Design review of a minibinder against a VOC family protein

The chemical problem at this site is to cover aromatic side chains while satisfying the polar and charged groups among them, on a surface made mostly of strands. The target is a VOC family protein from Alphaproteobacteria, possibly a single domain of it, and the binder is a helical protein of 67 residues. Every structure and binding outcome here is a prediction, with no measured affinity behind it.

Target sequence: MLGVALLKVPVTDIDHAVAFYEEALGLAARFVAAEYGWAQLDGASVAIALYVPGRGGGDRSPGGSVDFHLSHDRLDELLSTVRRAAPDAAIHDNDDGSRSLEFTDPDGNSIKVMQRG

Starting binder sequence: SLPPDTAKDFDRLANEAVDEMEGAGLPLTAREIARRVSKKVGGQIVEESAYEVAKVWLPRYLARAAQ

Here is the predicted structure of the unmutated complex.
């Protein structure tokens, strides 16, 4: 059976990004290797890694939408936590009836969390 | 052993993996170092996460060993 080993987000500063995602999403820094431009965050269903482009972990520039969406059962509960780190975070009621929580990390990566339905 | 949460812990575990591999006559590869590091911590460092660091760590290790 196929699985997802980890998902990656490009960042400019590992320690700064780790602190942001710990505060915004309650993820846990399991492995922080800032010298190597890499960190592993646990707490989601799949490990989320942070990498500095060009250091071996990937080459995408930070900014814009990441290539995956997160999901959560209760966006209203999550919003207050996310706003501690991203005060402009907002829940959107989309045209197709779905709800999403959207925010931006310090490097301009746009993160989207879909309400599980 | 203690769960790893820093680059210092990776370095220690990777050196242990290298010692084991050399003692077994195995070639040094980043993939096998990563597998052993991940196993030593019960998968708390995902193997692919360890591999991304090992790809950079191993050349640096080899350069130091040549000095």

At the start, the binder's first helix lies against target F31, V32 and A33, the loop before its third helix meets target R30, F31 and Q40, and the third helix covers target Y36 and W38. All changes are in the binder, and each variant is compared with the parent sequence, meaning the best design up to that point.

The first variant is E52N/W57F, both in the third helix, where E52 rests on target W38 and W57 on target Y36. Once the pair is introduced, the binder is predicted to bind more tightly, and this becomes the parent sequence. Both new residues keep those partners. Binder D11 gains a hydrogen bond to target Y36, while binder R60 loses its salt bridge to target E35. The smaller ring may let the first helix approach the tyrosine, though neither change is tested alone.

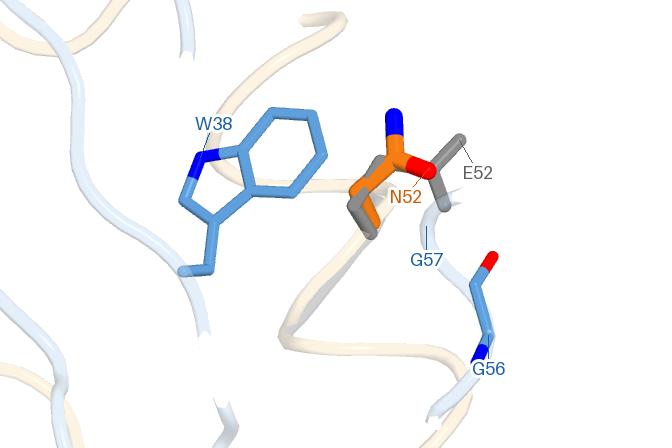
E52N beside target W38, G56 and G57, with the old side chain gray, the new one orange and target residues blue. Throughout, dashed lines are the polar contacts of just the one model drawn; the text follows the consensus of the predictions, so the two can differ.

In L2E/S49T/N52Y, the original L2 grazes target R30 from the N-terminal loop, S49 in the third helix packs against and hydrogen-bonds to target W38 and Q40, and N52 lies on that same tryptophan. The variant is predicted to lose much of its affinity and is dropped. No reliable pose emerges, so crowding of target W38 by a branched threonine and a large tyrosine is only a guess.

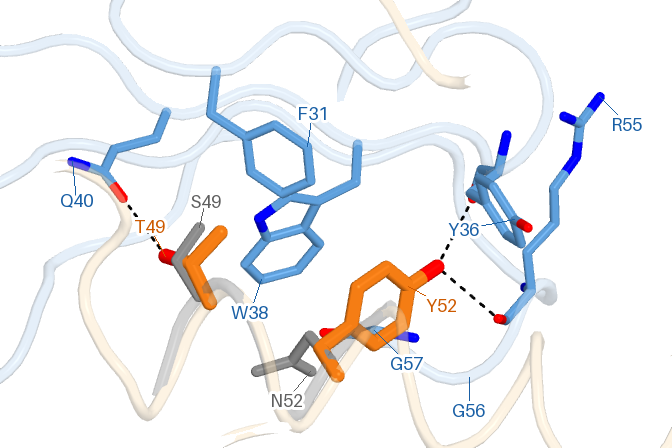
N52Y and S49T with target F31, Y36, W38, Q40, R55, G56 and G57.

D11N/N52F alters the first-helix aspartate bonded to target Y36 and the asparagine on target W38. Set against the parent sequence, it binds more weakly in the prediction and is not kept. N11 retains the hydrogen bond, and F52 touches target K8, G56 and G57 as well as W38. The contacts do not explain the loss, though a ring may suit this partly polar patch poorly.

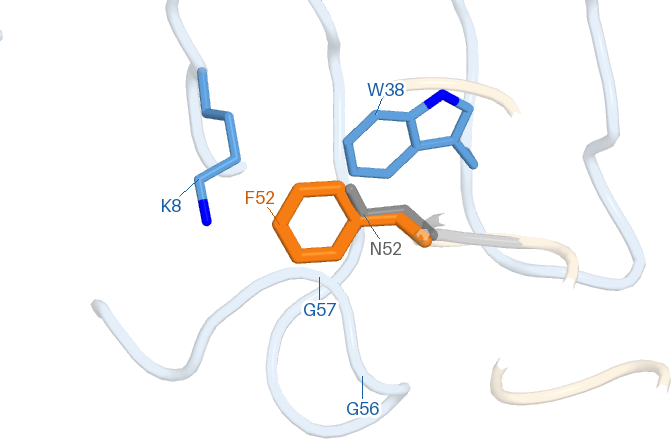
N52F with target K8, W38, G56 and G57.

E48Q/S49G/V53A changes the face of the third helix, where E48 touches target L6, S49 bonds to target W38 and Q40, and V53 sits among target F31, Y36 and W38. The computed result is a far worse binder, which is discarded. Q48 has no stable partner, G49 only brushes target W38, and A53 reaches only target Y36. The pose shifts, and backbone pairing with target V32 passes from binder A7 to binder K8 and F10. Removing the hydroxyl and trimming the valine probably unseats the helix, which glycine may also destabilize.

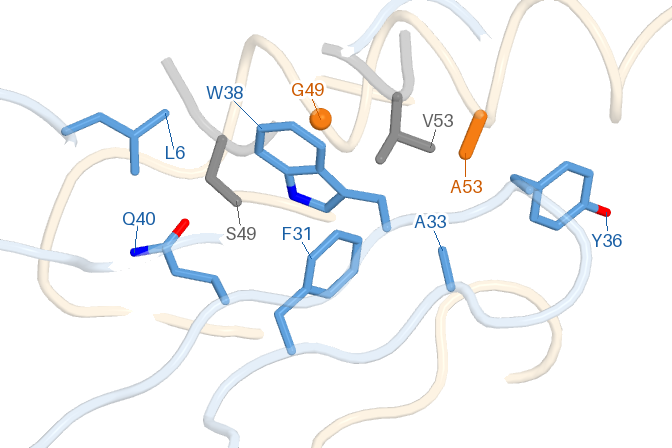
V53A and S49G with target L6, F31, A33, Y36, W38 and Q40.

A7M/E48L replaces a first-helix alanine that pairs its backbone with target V32 and touches target A33, along with the glutamate on target L6. With the parent sequence as the baseline, predicted affinity falls sharply, and the parent stays. The complex has no trustworthy pose to interpret. Methionine may be too large so close to the target backbone, but the leucine could also be responsible.

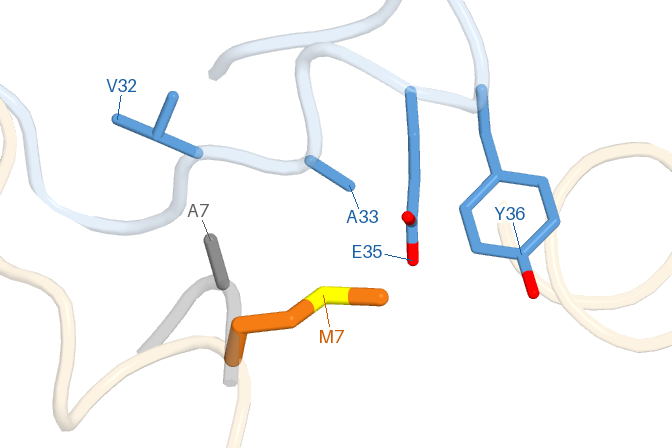
A7M with target V32, A33, E35 and Y36.

In Q44Y/V56E, the loop residue Q44 lies along target R30 and makes a backbone hydrogen bond to target Q40, while V56 in the third helix touches target Y36. This mutant should bind about as well as the parent sequence, which is retained. Y44 preserves both interactions, and E56 stays on the tyrosine while adding a salt bridge to target R55. Competition from water may leave that ion pair worth little.

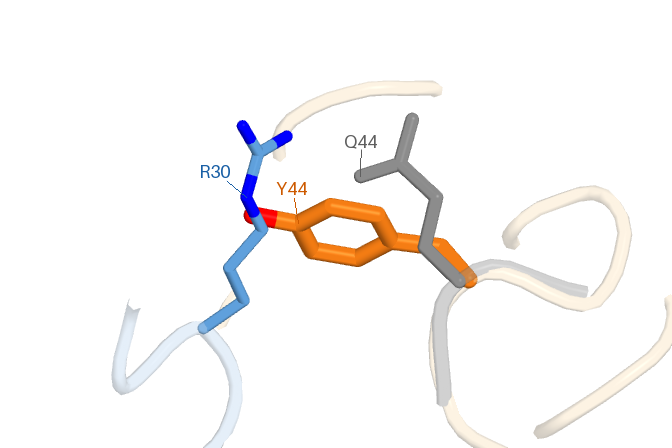
Q44Y beside target R30.

D5Y/Q44E/N52E changes an N-terminal loop aspartate with no lasting target contact, the glutamine on target R30 and the asparagine on target W38. With these in place, the binder is predicted to become much tighter, and the variant is the new parent sequence. Y5 packs against target F31 and forms backbone hydrogen bonds with target R30 and V32, while binder P4 settles on target A29, R30 and V32. E44 adds a salt bridge to target R30, and the restored E52 lies on target W38. Binder A7 gives up its pairing with target V32, and binder K55 its bond to target G56. Docking of the N-terminal loop along the strand is a plausible source of the gain, although the three changes arrive together.

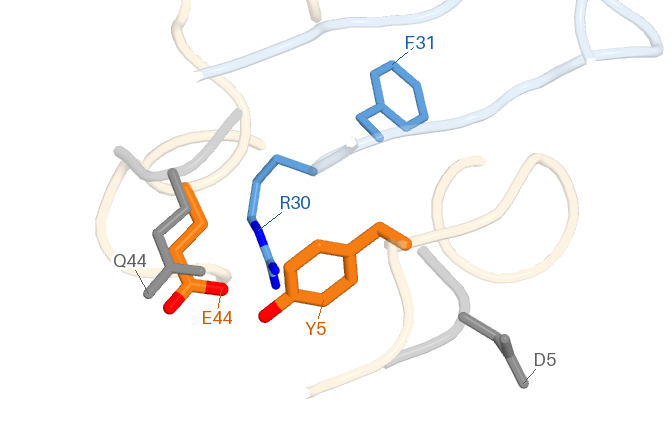
Q44E and D5Y with target R30 and F31.

F10Y/V53D adds polarity at F10, which touches target F31 from the first helix, and at V53, among target F31, Y36 and W38. The variant loses affinity in the model and is set aside. Y10 extends to target Y36 and D53 keeps the valine's neighbors. Binder V46 gains contact with target A47, while binder S49 stops packing on target Q40. The likely cost is stripping water from a carboxylate among aromatic rings, though the added hydroxyl may contribute.

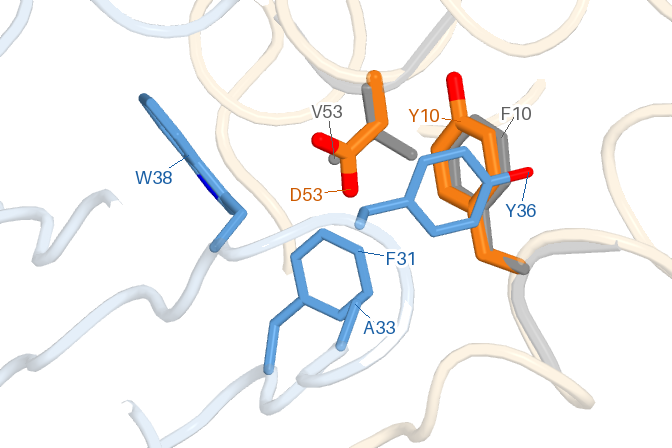
V53D and F10Y with target F31, A33, Y36 and W38.

A7F/D11E enlarges A7, now against target A33, E35 and Y36, and D11, which both touches and hydrogen-bonds to target Y36. Relative to the parent sequence, predicted binding is far weaker, so neither change is kept. F7 no longer meets target E35, and E11 has no consistent contact, although binder Y5 and K55 pick up interactions with target R30 and G56, respectively. The larger side chains probably disturb the close fit around the target tyrosine.

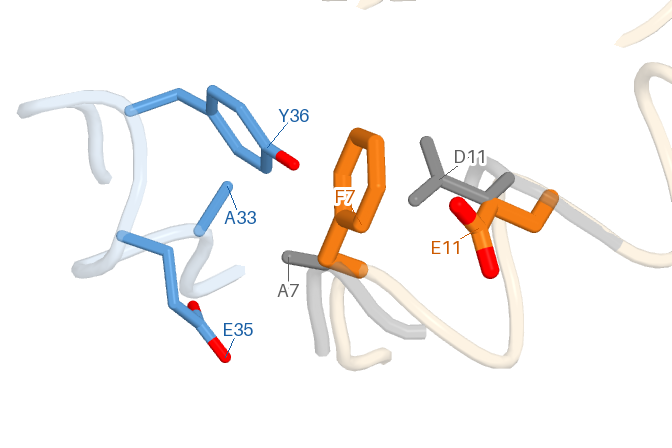
A7F and D11E with target A33, E35 and Y36.

Y5L/D11N/E44Q alters the tyrosine on target F31, the aspartate on target Y36 and the glutamate paired with target R30. The prediction is essentially no change in binding, and the parent sequence stands. L5 keeps the backbone pairing without packing on target F31, N11 keeps the aspartate's contacts, and Q44 trades the salt bridge for a hydrogen bond to the backbone of target R30. Neither the ring nor these two charges appear essential, which also points toward F52 as the liability in D11N/N52F.

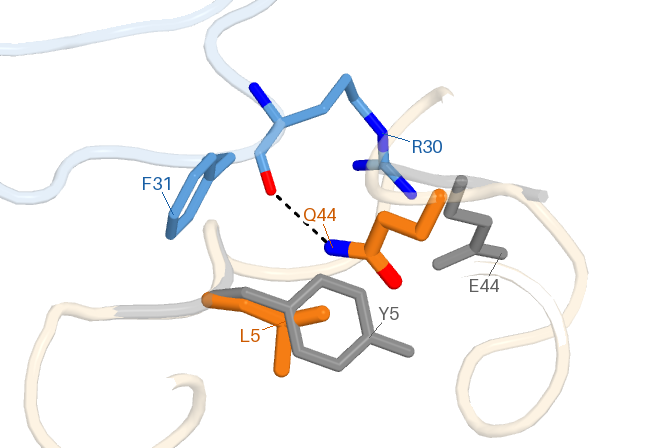
E44Q and Y5L with target R30 and F31.

V41T/E44Q combines a second-helix valine that has no steady hold on the target with the glutamate on target R30. Predicted affinity stays near the baseline of the parent sequence, which is kept. T41 is likewise out of contact, and Q44 leaves the arginine but retains its backbone bond to target Q40. The salt bridge again seems dispensable.

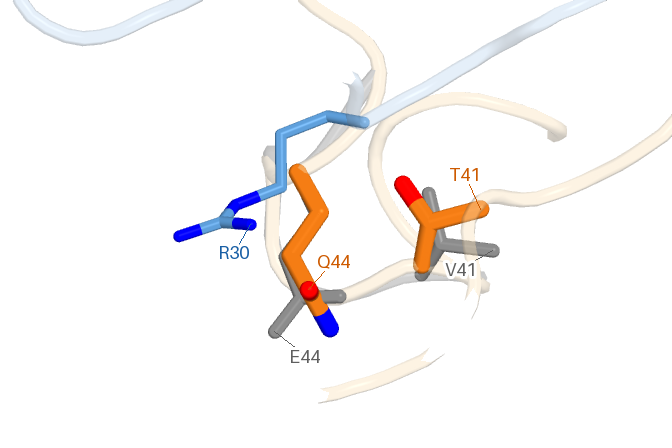
E44Q and V41T with target R30.

F10M/V46I changes the phenylalanine on target F31 and a loop valine that packs on target Q40 and bonds to it through the backbone. The mutant is expected to bind much as the parent sequence does and is not adopted. M10 still covers target F31, and I46 adds target L6 to the valine's contacts. Both nonpolar replacements seem to fill the same roles as before.

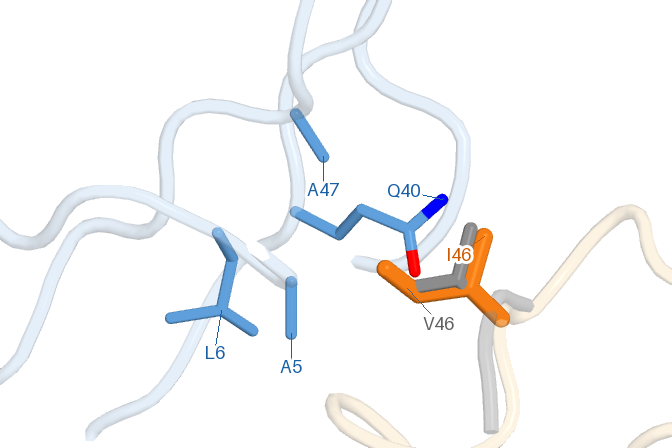
V46I with target A5, L6, Q40 and A47.

Y5E/D11L replaces the tyrosine paired with the target strand and the aspartate bonded to target Y36. Once both are introduced, modelled binding becomes far weaker, and the parent sequence stays. E5 keeps the backbone pairing and touches target F31, but L11 hardly reaches target Y36. Binder F57 also loses that tyrosine, while binder K55 regains target G56. Leucine cannot supply the hydrogen bond, and a charge beside target F31 may add to the cost.

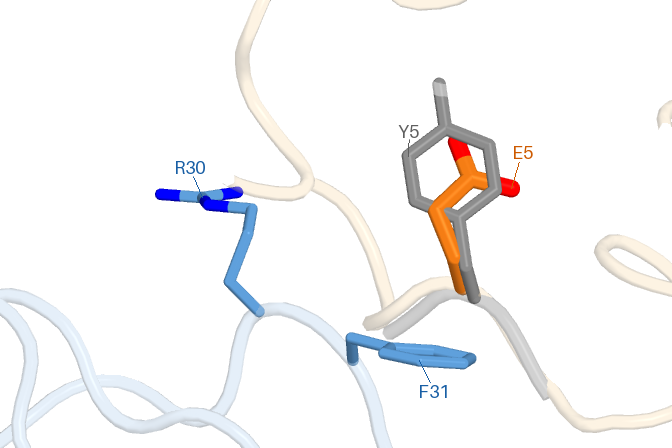
Y5E with target R30 and F31.

Y5R/F10L changes two aromatic residues that both lie on target F31. The variant is predicted to lose a great deal of affinity and is rejected. R5 preserves the tyrosine's contacts, and L10 touches target Y36 as well as F31, so the contacts offer no clear explanation. Arginine could be unwelcome near target R30, or leucine could fit less well than phenylalanine and methionine.

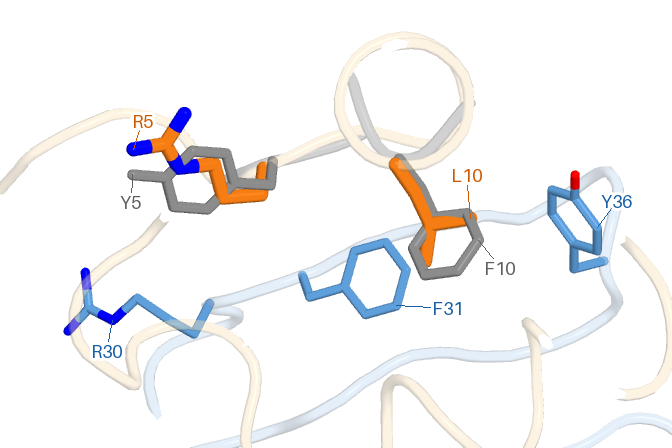
Y5R and F10L with target R30, F31 and Y36.

E44Q/R60E alters the glutamate on target R30 and a third-helix arginine that only skims target Y36. The variant and the parent sequence are predicted to bind about equally, so the parent remains. Q44 keeps just its backbone bond to target Q40, and E60 makes no persistent contact. Tolerance of a charge reversal suggests that binder position 60 is peripheral.

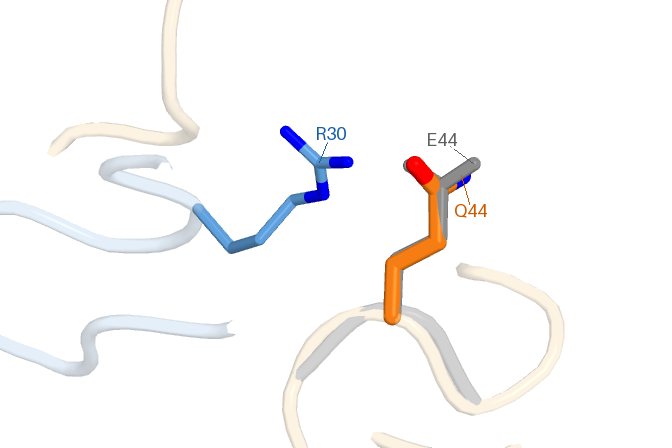
E44Q beside target R30.

Y5G/D11E removes the side chain that covers target F31 from the N-terminal loop and lengthens the one bonded to target Y36. The predicted outcome is a much worse binder, which is not carried forward. G5 loses its contacts, including the backbone pairing, and binder A7 leaves target E35. E11 still bonds to target Y36 but sits near the like charge of target E35. A more flexible loop and a poorly placed carboxylate may both contribute.

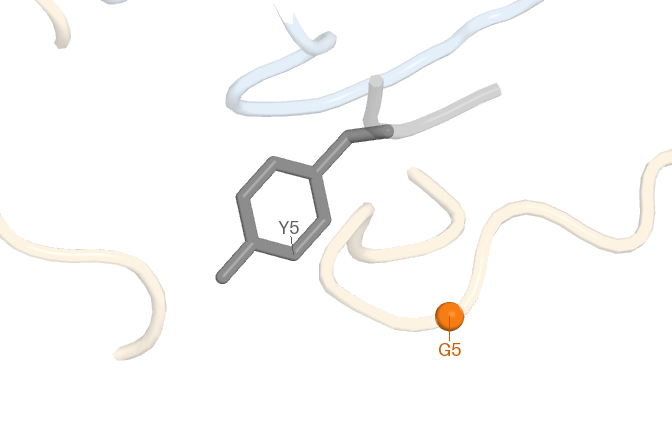
Y5G, with the old binder laid onto the new pose and no target residue near enough to draw.

The best design overall comes from the D5Y/Q44E/N52E variant and differs from the start by D5Y/Q44E/W57F. It is predicted to bind far better than the starting binder, with a confidently modelled interface.

Final binder sequence: SLPPYTAKDFDRLANEAVDEMEGAGLPLTAREIARRVSKKVGGEIVEESAYEVAKVFLPRYLARAAQ

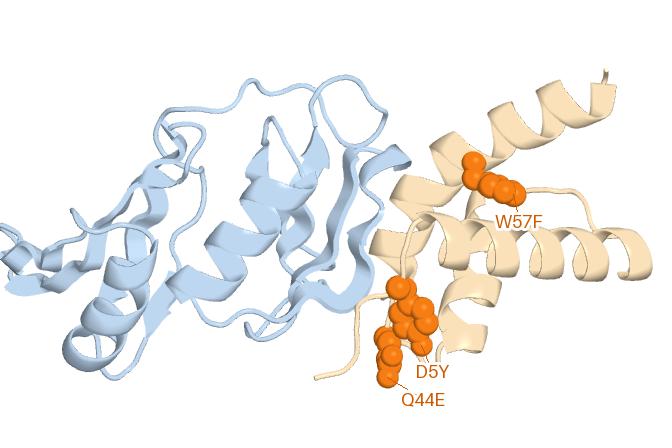
The whole final complex, with the target pale blue, the binder pale orange and side chains that differ from the start as orange spheres.

For this target, the predictions favor a binder that pairs its backbone with target R30 and V32 and covers target F31, Y36 and W38. Binder position 5 carries the pairing, supported by P4, and does best with tyrosine or leucine. Variants with glycine or a charge there fare poorly, so pairing alone seems insufficient. The first helix favors a small residue at 7, phenylalanine or methionine at 10, and a short hydrogen-bonding aspartate or asparagine at 11.

In the binder's third helix, the favored arrangement is S49 bonding to target W38 and Q40, glutamate or asparagine at 52, nonpolar V53 among the rings, and F57 on target Y36. The preceding loop holds target Q40 through backbone bonds at 44 and 46, and the side chains at 41, 44, 56 and 60 tolerate the substitutions tried. The predictions argue against bulk at 7, glutamate or leucine at 11, replacing S49, a ring at 52, and shrinking or charging 53. Because every variant combines changes, these preferences are inferences, and added contacts or salt bridges do not reliably raise predicted affinity.